A binder for this site on the sulfatase-modifying factor enzyme-like domain-containing protein faces a mixed chemical problem. The surface is mostly loops, where tyrosine and tryptophan rings lie among acidic side chains and exposed backbone. Covering the rings can be rewarding, but any polar group buried along the way gives up water and needs a new partner.

Target sequence: MGEKMKKLLLLIATTLLLHSENYTNSIGMEFAKIPSGSFMMGRDSNFEEGNDDELPQHQESVSSFYIQTTEVTQAQWMAVMGSNPSQFKGRTNPVEMVSWYDAKAFIEKLNAKEGTSKYYLSSEVEWEYAARAGSTTAYCFGDDEGGLGEYAWYYYNSNKQTHPVAQKRANKWGLYDMHGNVWEWTSSCDSKNYNSGCYSEGSRSLRGGCWSCDADSSRAAYRSSYSPAVRYYGGGFRVARMLD

The starting binder is a nanobody (VHH): QVQLQESGGGLVQAGGSLRLSCAASGRTIINYNMGWFRKAPGKEREFVAAIEMIGGRTYYADSVKGRFAFSRDNAKNTVYLQMNSLKPEDTAVYYCVAGIRDTRKGYNPNVYDYWGQGTQVTVSS

In silico complex, binder last:
Amino acid sequence: MGEKMKKLLLLIATTLLLHSENYTNSIGMEFAKIPSGSFMMGRDSNFEEGNDDELPQHQESVSSFYIQTTEVTQAQWMAVMGSNPSQFKGRTNPVEMVSWYDAKAFIEKLNAKEGTSKYYLSSEVEWEYAARAGSTTAYCFGDDEGGLGEYAWYYYNSNKQTHPVAQKRANKWGLYDMHGNVWEWTSSCDSKNYNSGCYSEGSRSLRGGCWSCDADSSRAAYRSSYSPAVRYYGGGFRVARMLD
Amino acid sequence: QVQLQESGGGLVQAGGSLRLSCAASGRTIINYNMGWFRKAPGKEREFVAAIEMIGGRTYYADSVKGRFAFSRDNAKNTVYLQMNSLKPEDTAVYYCVAGIRDTRKGYNPNVYDYWGQGTQVTVSS
């Protein structure tokens, strides 16, 4: 058996193991297992146009974790919180009109409901790692925004509203809507570069773009933020989970 | 849906300052990217400034950078354009604009859905 065949068999086996590790919790939230690894965070200014806060491109190491395959749906939200705050009603649409504090409260109650402390809001680093799914390009699928409509609900195809989760193509790690639909809160603070600290009342990071966003705002490297108290019809979240 | 009403224009000597206000009604400005455009007689409408709804990033035309400052007050549902070191070439009708499209291309008038009636700024030499 040749060296190339041994490497191919190892790659196939590693891929199969990753998919077999998915987790579905008591209220139907599905999680993909994300491999430990490293990636280049931010944009390569030689090949990708963008904002200055996407620089410098730098290497980050990420431990393995679970992340939801979709944004939190309105049905999942209601199962924990009891009422539906969203502007665009739909049981399988992402919850929106939720503040960063509301997202943390959901996670706290979910942990209590399952008797665990393992659910959390992903960091900006974890979010970008998962969204890229190994890619170094502007989007998980490449650099050409002409392909974005296959992966995302954004300004040109959303008809000015959110849509049911997981109706577009997933990235290579089985994650849906990492581009578009709603912006996603992370635990990370607003910073002017990747080394800035978090002030207790400072803005929190939002990633991924939304239904009213241009293709540019939907790039993996695109960073935004908002006051953690704000509720916005283009803003929601997804949940991460520690391994058992 | 959103209605925009500009105010604070007027006559000012070169080197002076004005603060334009744009009060929104019908909808909260939290949901909009906002901007300012201006039109001088005999000229095309030109971009002045924009502010993103998410992140609050501001963008300015080169001709006004360092002199103008765009801000928003969500509690008052109002945005402001502080205009310092005014020049005769700043003379124009200034229009407040709003749009739902999240974009780095806030300089493009086609990304805005709602336009105010405008307020006249006149800078005398």

Numbering runs sequentially along each chain, not by an antibody scheme. All structures here are modeled, so every binding effect is a prediction rather than a measurement. Each mutant is compared with the parent, the best design so far. Substituted residues belong to the binder, and the partners they touch belong to the target.

## Mutant 1: E52→M/T103→H

E52 in CDR2 hydrogen-bonds to target Y222, while T103 in CDR3 lies against D214 and hydrogen-bonds to it. Is this mutant predicted to be affinity-enhancing, affinity-reducing or neutral?

Prediction: Strongly affinity-reducing. The model finds no reliable binding pose. Methionine is a poor substitute for a hydrogen-bonding carboxylate, and histidine may be too bulky beside D214, but their effects cannot be separated.

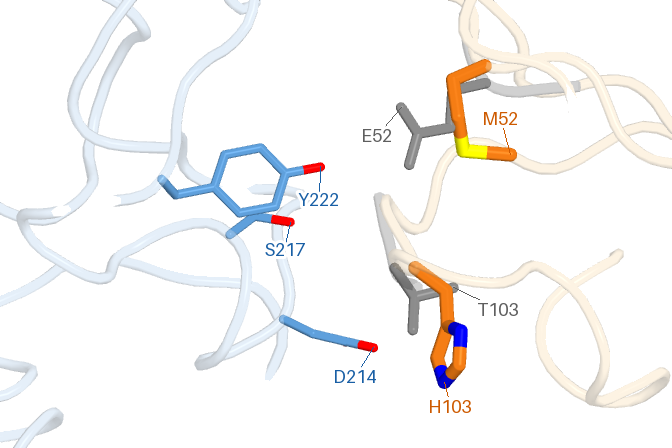
E52→M/T103→H near target D214, S217 and Y222, with old side chains gray, new ones orange and target residues blue. Throughout, dashed lines are the polar contacts of just the one model drawn; a bond that most other predictions lack is treated as absent in the text.

## Mutant 2: D102→K/R104→Q

In CDR3, D102 pairs its backbone with target S212 and D214, touches C213 and hydrogen-bonds to S217. R104 forms a salt bridge with D216 and rests on G50 and Y222, near the like-charged R219. What does the pair do to the modeled interaction?

Prediction: It loosens it drastically, leaving no dependable pose. Reversing one charge and removing the salt-bridging one could each be responsible.

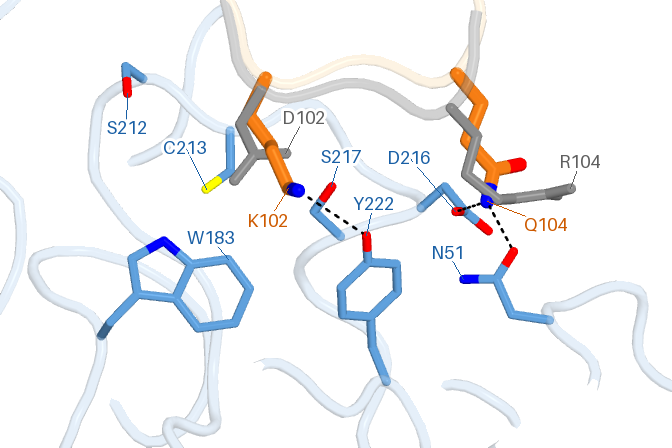
D102→K/R104→Q with target S212, C213, D216, S217 and Y222.

## Mutant 3: I54→N

I54 in CDR2 sits against the rings of target Y226 and Y232. Is asparagine expected to be better, worse or a tie?

Prediction: Better, and this becomes the parent. N54 still touches both rings, reaches V230 and hydrogen-bonds to Y226. The pose shifts: binder D102 gains contacts with W183 and Y226, while M53 and G55 lose backbone hydrogen bonds and R57 loses its salt bridge to D53. A small amide probably suits this polar edge of the aromatic patch, though the rearrangement may also contribute.

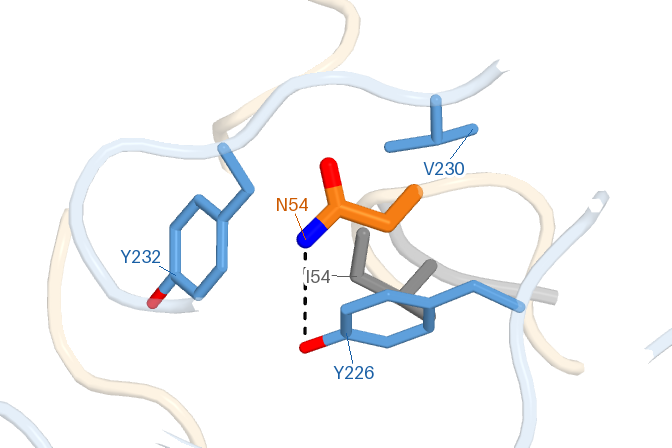
I54→N with target Y226, V230 and Y232, the old binder laid onto the new pose.

## Mutant 4: N31→F/D113→L

N31 in CDR1 hydrogen-bonds to the backbone of target R231 and touches Y232 and Y233. D113 in CDR3 only grazes K160. Is the mutant expected to keep, gain or lose binding?

Prediction: Likely to lose a great deal, with no trustworthy pose remaining. Phenylalanine cannot make the side-chain hydrogen bond, and leucine removes a negative charge near a lysine. Either change may matter.

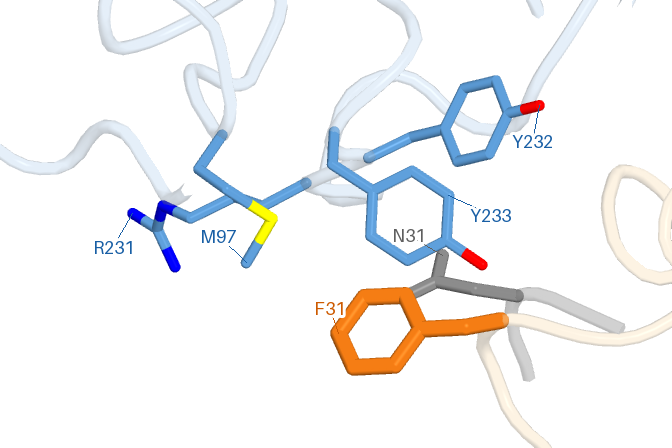
N31→F with target R231, Y232 and Y233, the mutant laid onto the parent's pose.

## Mutant 5: G55→A

G55 in CDR2 has no persistent target contact in this parent. How should the mutant rank in predicted binding?

Prediction: Below the parent. A55 merely brushes S225 and Y226, so the contacts offer little explanation. Glycine may permit a loop conformation that alanine strains.

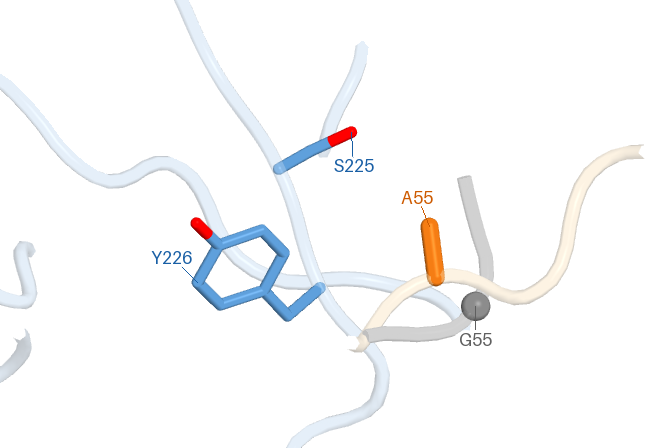
G55→A beside target S225 and Y226.

## Mutant 6: D102→Q

D102 now hydrogen-bonds to target W183, Y226 and Y232, lies against W183 and C213, and pairs its backbone with S212. Would glutamine be classed as enhancing, reducing or neutral for predicted affinity?

Prediction: Affinity-enhancing, giving a new parent. The Q102 side chain hydrogen-bonds to W183, S212 and Y232, and its backbone engages S212, D214 and S217. Binder R57 regains its bonds to D53 and Y222, although N54 loses its Y226 hydrogen bond and its contacts with V230 and Y232. A neutral amide both donates and accepts hydrogen bonds, and probably costs less to bury among rings than a carboxylate.

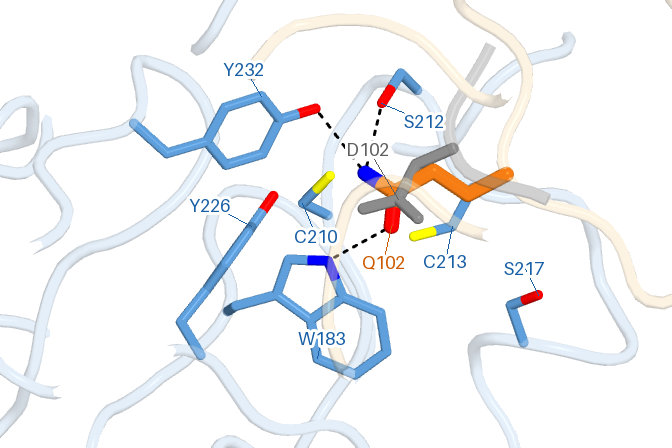
D102→Q among target W183, S212, C213, Y226 and Y232.

## Mutant 7: M53→Y/N54→Q

In CDR2, M53 rests on target Y232, while N54 touches Y226 and hydrogen-bonds to S224. What happens to the modeled interaction?

Prediction: It loosens sharply. Y53 hydrogen-bonds to W183 and touches Y226 and Y232, and Q54 touches Y226 and V230 but lacks the S224 bond. Binder Q102 loses its hold on W183 and its side-chain bond to S212. The larger pair may crowd Q102, so the new contacts come at the expense of existing ones.

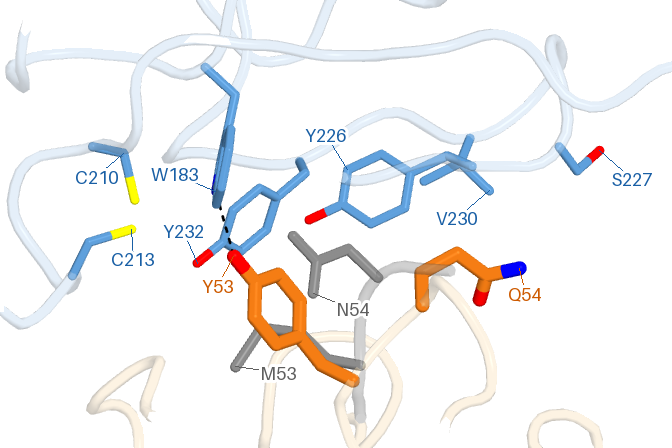
M53→Y/N54→Q with target W183, Y226, V230 and Y232.

## Mutant 8: I100→P/Q102→D

I100 in CDR3 leans on target K160, and Q102 holds its network around W183, S212 and Y232. Is the predicted result better, worse or a tie?

Prediction: Much worse, with no credible pose. Aspartate undoes an earlier gain, yet previous parents docked with it. That casts suspicion on proline, which restricts the backbone and lacks an amide hydrogen, though it is not tested alone.

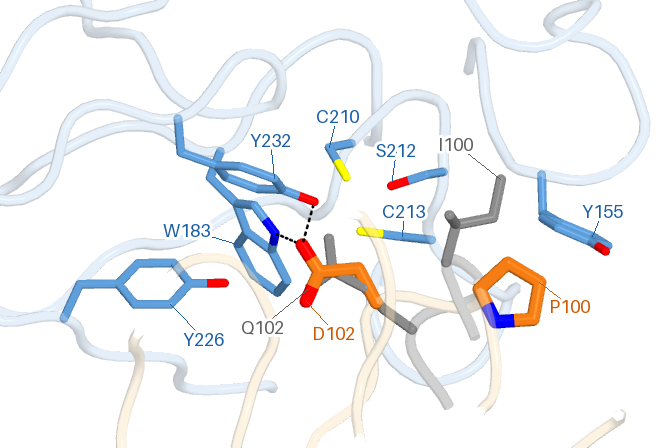
I100→P/Q102→D with target Y155, W183, S212 and Y232.

## Mutant 9: R57→N

R57 in CDR2 forms a salt bridge with target D53, touches N51, and hydrogen-bonds to Y222 and the backbone of R223. Should we expect binding to be kept, gained or lost?

Prediction: Likely to be lost, by a wide margin. N57 makes no lasting contact. Asparagine is uncharged and apparently too short to reach these partners.

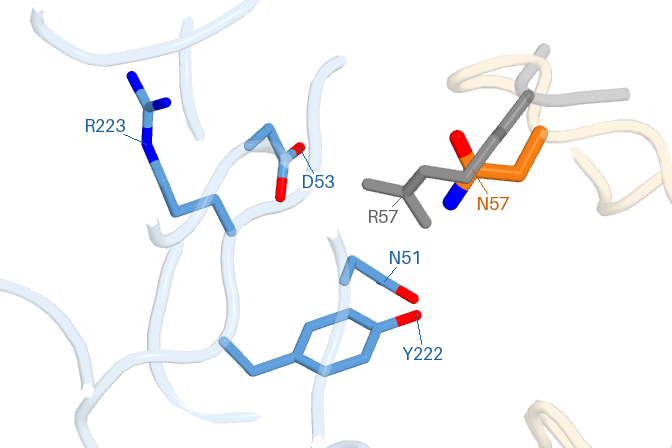
R57→N with target N51, D53, Y222 and R223.

## Mutant 10: N31→D/P109→E

N31 now touches only target Y233, and P109 in CDR3 has no regular contact with the target. Where does the mutant rank in predicted binding?

Prediction: Above the parent, which it replaces. D31 still touches Y233, and E109 stays clear of the target. Binder Q102 settles against S212, while R104 loses a contact with N51. These small changes do not explain the gain, and neither substitution can be credited alone.

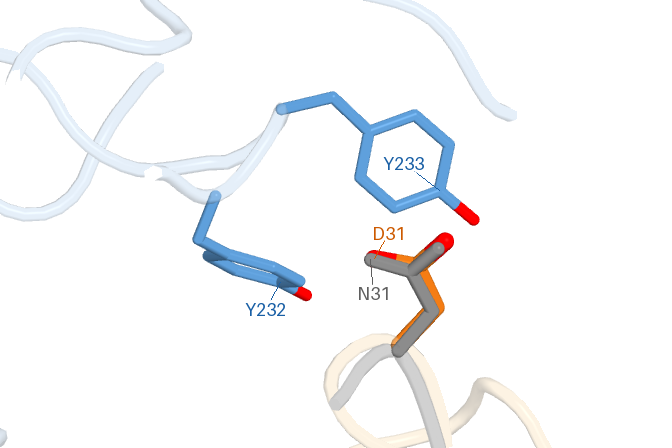
N31→D beside target Y232 and Y233.

## Mutant 11: R101→Q

R101 in CDR3 lies on target Y155 and hydrogen-bonds to Y156. Is glutamine predicted to enhance affinity, reduce it or be neutral?

Prediction: Affinity-reducing. Q101 keeps both contacts, although neighboring Q102 fits less closely against S212. The positive charge may help near acidic D214, with which R101 forms a salt bridge in the starting design.

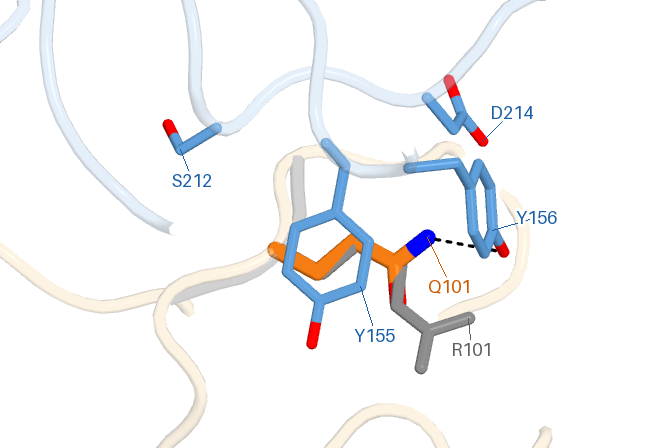
R101→Q with target Y155, Y156, S212 and D214.

## Mutant 12: T103→L

T103 in CDR3 hydrogen-bonds to target D214. What does leucine do to the modeled interaction?

Prediction: It loosens it severely, and no convincing pose emerges. Leucine adds bulk and offers no hydroxyl to the aspartate. A need for a small polar residue here would also fit the result with histidine in mutant 1.

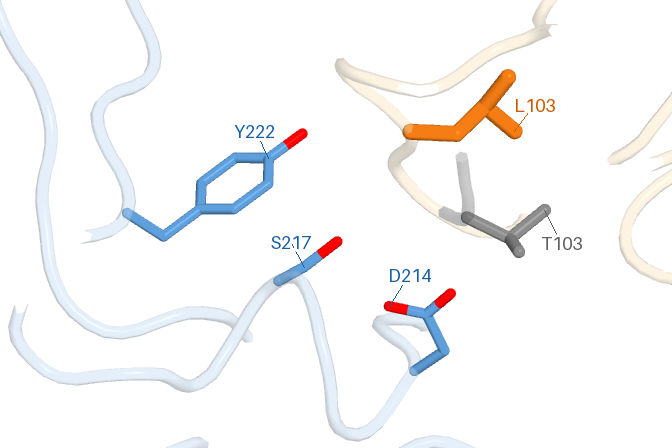
T103→L near target D214, S217 and Y222.

## Mutant 13: R57→N

In the current parent, which carries D31 and E109, R57 contacts target N51, D53, Y222 and R223 as before. In this background, is asparagine expected to be better, worse or a tie?

Prediction: Worse, though by less than in mutant 9. N57 again finds no stable partner, and binder I100 loses a backbone hydrogen bond to S212. Both results suggest that arginine's reach and charge matter.

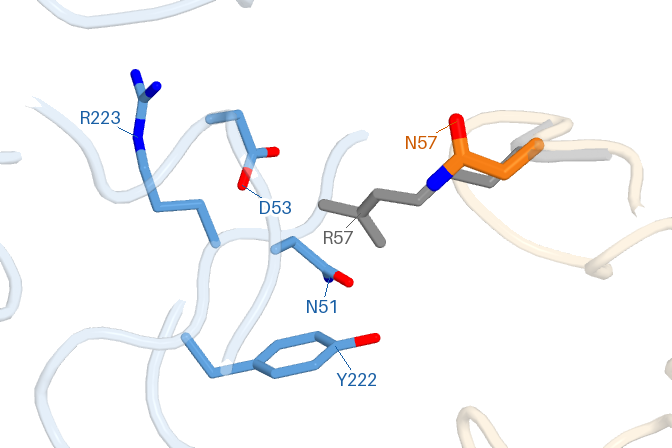
R57→N in this parent, with target N51, D53, Y222 and R223.

## Mutant 14: D31→V

D31 in CDR1 rests against target Y233. Is the mutant expected to keep, gain or lose binding?

Prediction: Likely to lose binding. V31 touches both Y232 and Y233, and binder R27 also leans on Y233. However, N54 loses its hydrogen bond to S224, and Q102 loses its side-chain bonds to W183 and S212. The extra nonpolar contact may pull the binder away from its polar partners.

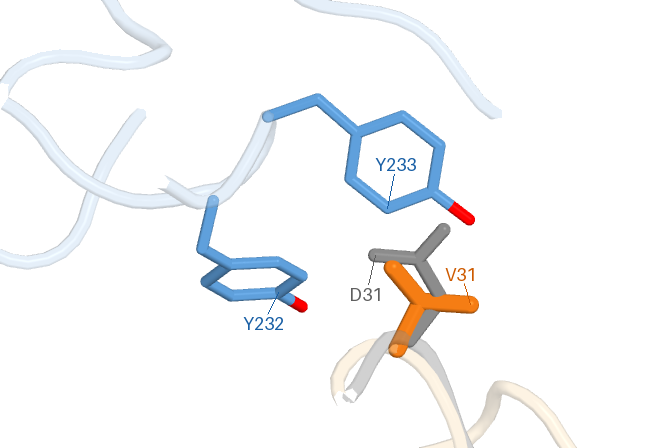
D31→V beside target Y232 and Y233.

## Mutant 15: N54→I/R104→P

N54 hydrogen-bonds to target S224 and touches Y226. R104 lies against G50 and Y222, near R219, and forms a salt bridge with D216. How does the mutant rank in predicted binding?

Prediction: Far below the parent. I54 touches W183, Y226 and Y232 and bonds to S224 through its backbone. P104 touches D216 and Y222, while binder K105 takes over the salt bridge. E52 and M53 gain hydrogen bonds, and I100 leaves Y155. Undoing the earlier gain at 54 and stiffening CDR3 with proline could both contribute.

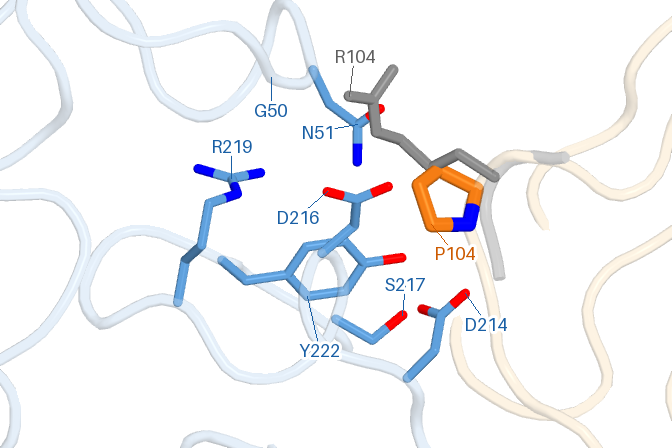
R104→P with target G50, D216, R219 and Y222.

## Mutant 16: R27→Y

R27 in CDR1 hydrogen-bonds to target Y233. Is tyrosine predicted to be affinity-enhancing, affinity-reducing or neutral?

Prediction: Strongly affinity-reducing. Y27 makes no sustained contact, D31 leaves Y233, and N54 and G55 lose their bonds to S224 and S225. A new salt bridge from binder R104 to E49 does not appear to compensate. The long, flexible arginine may help seat this edge of the interface.

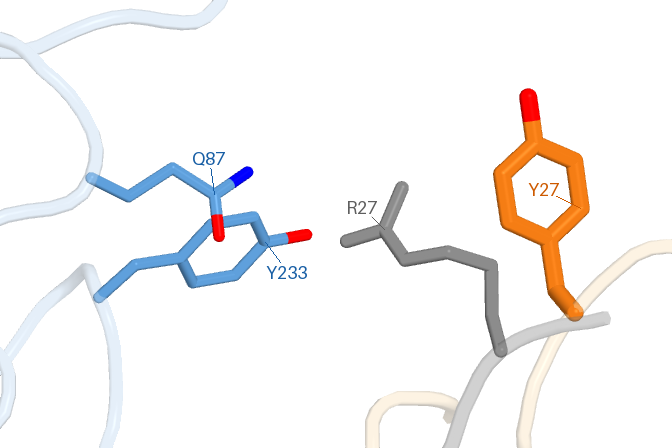
R27→Y with target Q87 and Y233.

## What the predictions favor

The best design overall is mutant 10, carrying N31→D/I54→N/D102→Q/P109→E. It is predicted to bind far better than the starting design, and its interface is modeled with confidence.

Final sequence: QVQLQESGGGLVQAGGSLRLSCAASGRTIIDYNMGWFRKAPGKEREFVAAIEMNGGRTYYADSVKGRFAFSRDNAKNTVYLQMNSLKPEDTAVYYCVAGIRQTRKGYNENVYDYWGQGTQVTVSS

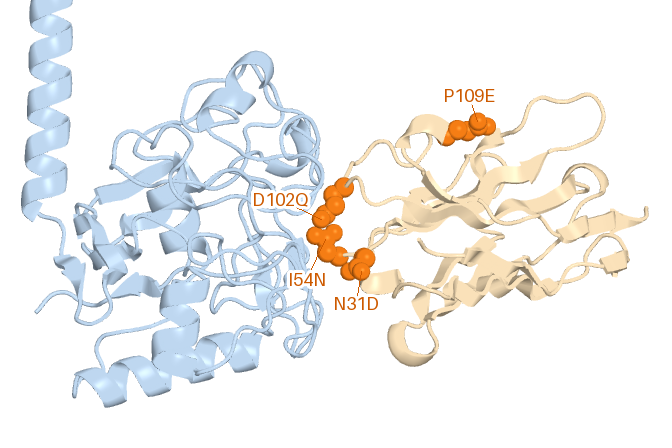
The final complex, with the target pale blue, the binder pale orange and side chains that differ from the start as orange spheres.

The predictions favor a CDR3 that pairs its backbone with the target's S212–D214 loop and places a neutral amide, Q102, among W183, S212 and Y232. Beside it, binder position 103 suits a small hydroxyl facing D214, and position 101 prefers arginine to glutamine. R104 at target D216 and I100 at Y155 and K160 look worth keeping, although each is changed only in double mutants.

In CDR2, the models favor M53 on target Y232, a short amide at 54, glycine at 55 against the S224–Y226 strand, and a long cation at 57 to reach target D53. In CDR1, they favor R27 and a small polar residue at 31, both facing Y233. The benefit of D31 remains inseparable from that of E109.

The predictions argue against prolines at 100 or 104, bulk at 103, enlarging 53 and 54 together, and adding ring or hydrophobic contacts at the cost of the hydrogen bonds around Q102. Despite its many aromatic residues, this site appears to reward well-placed polar side chains.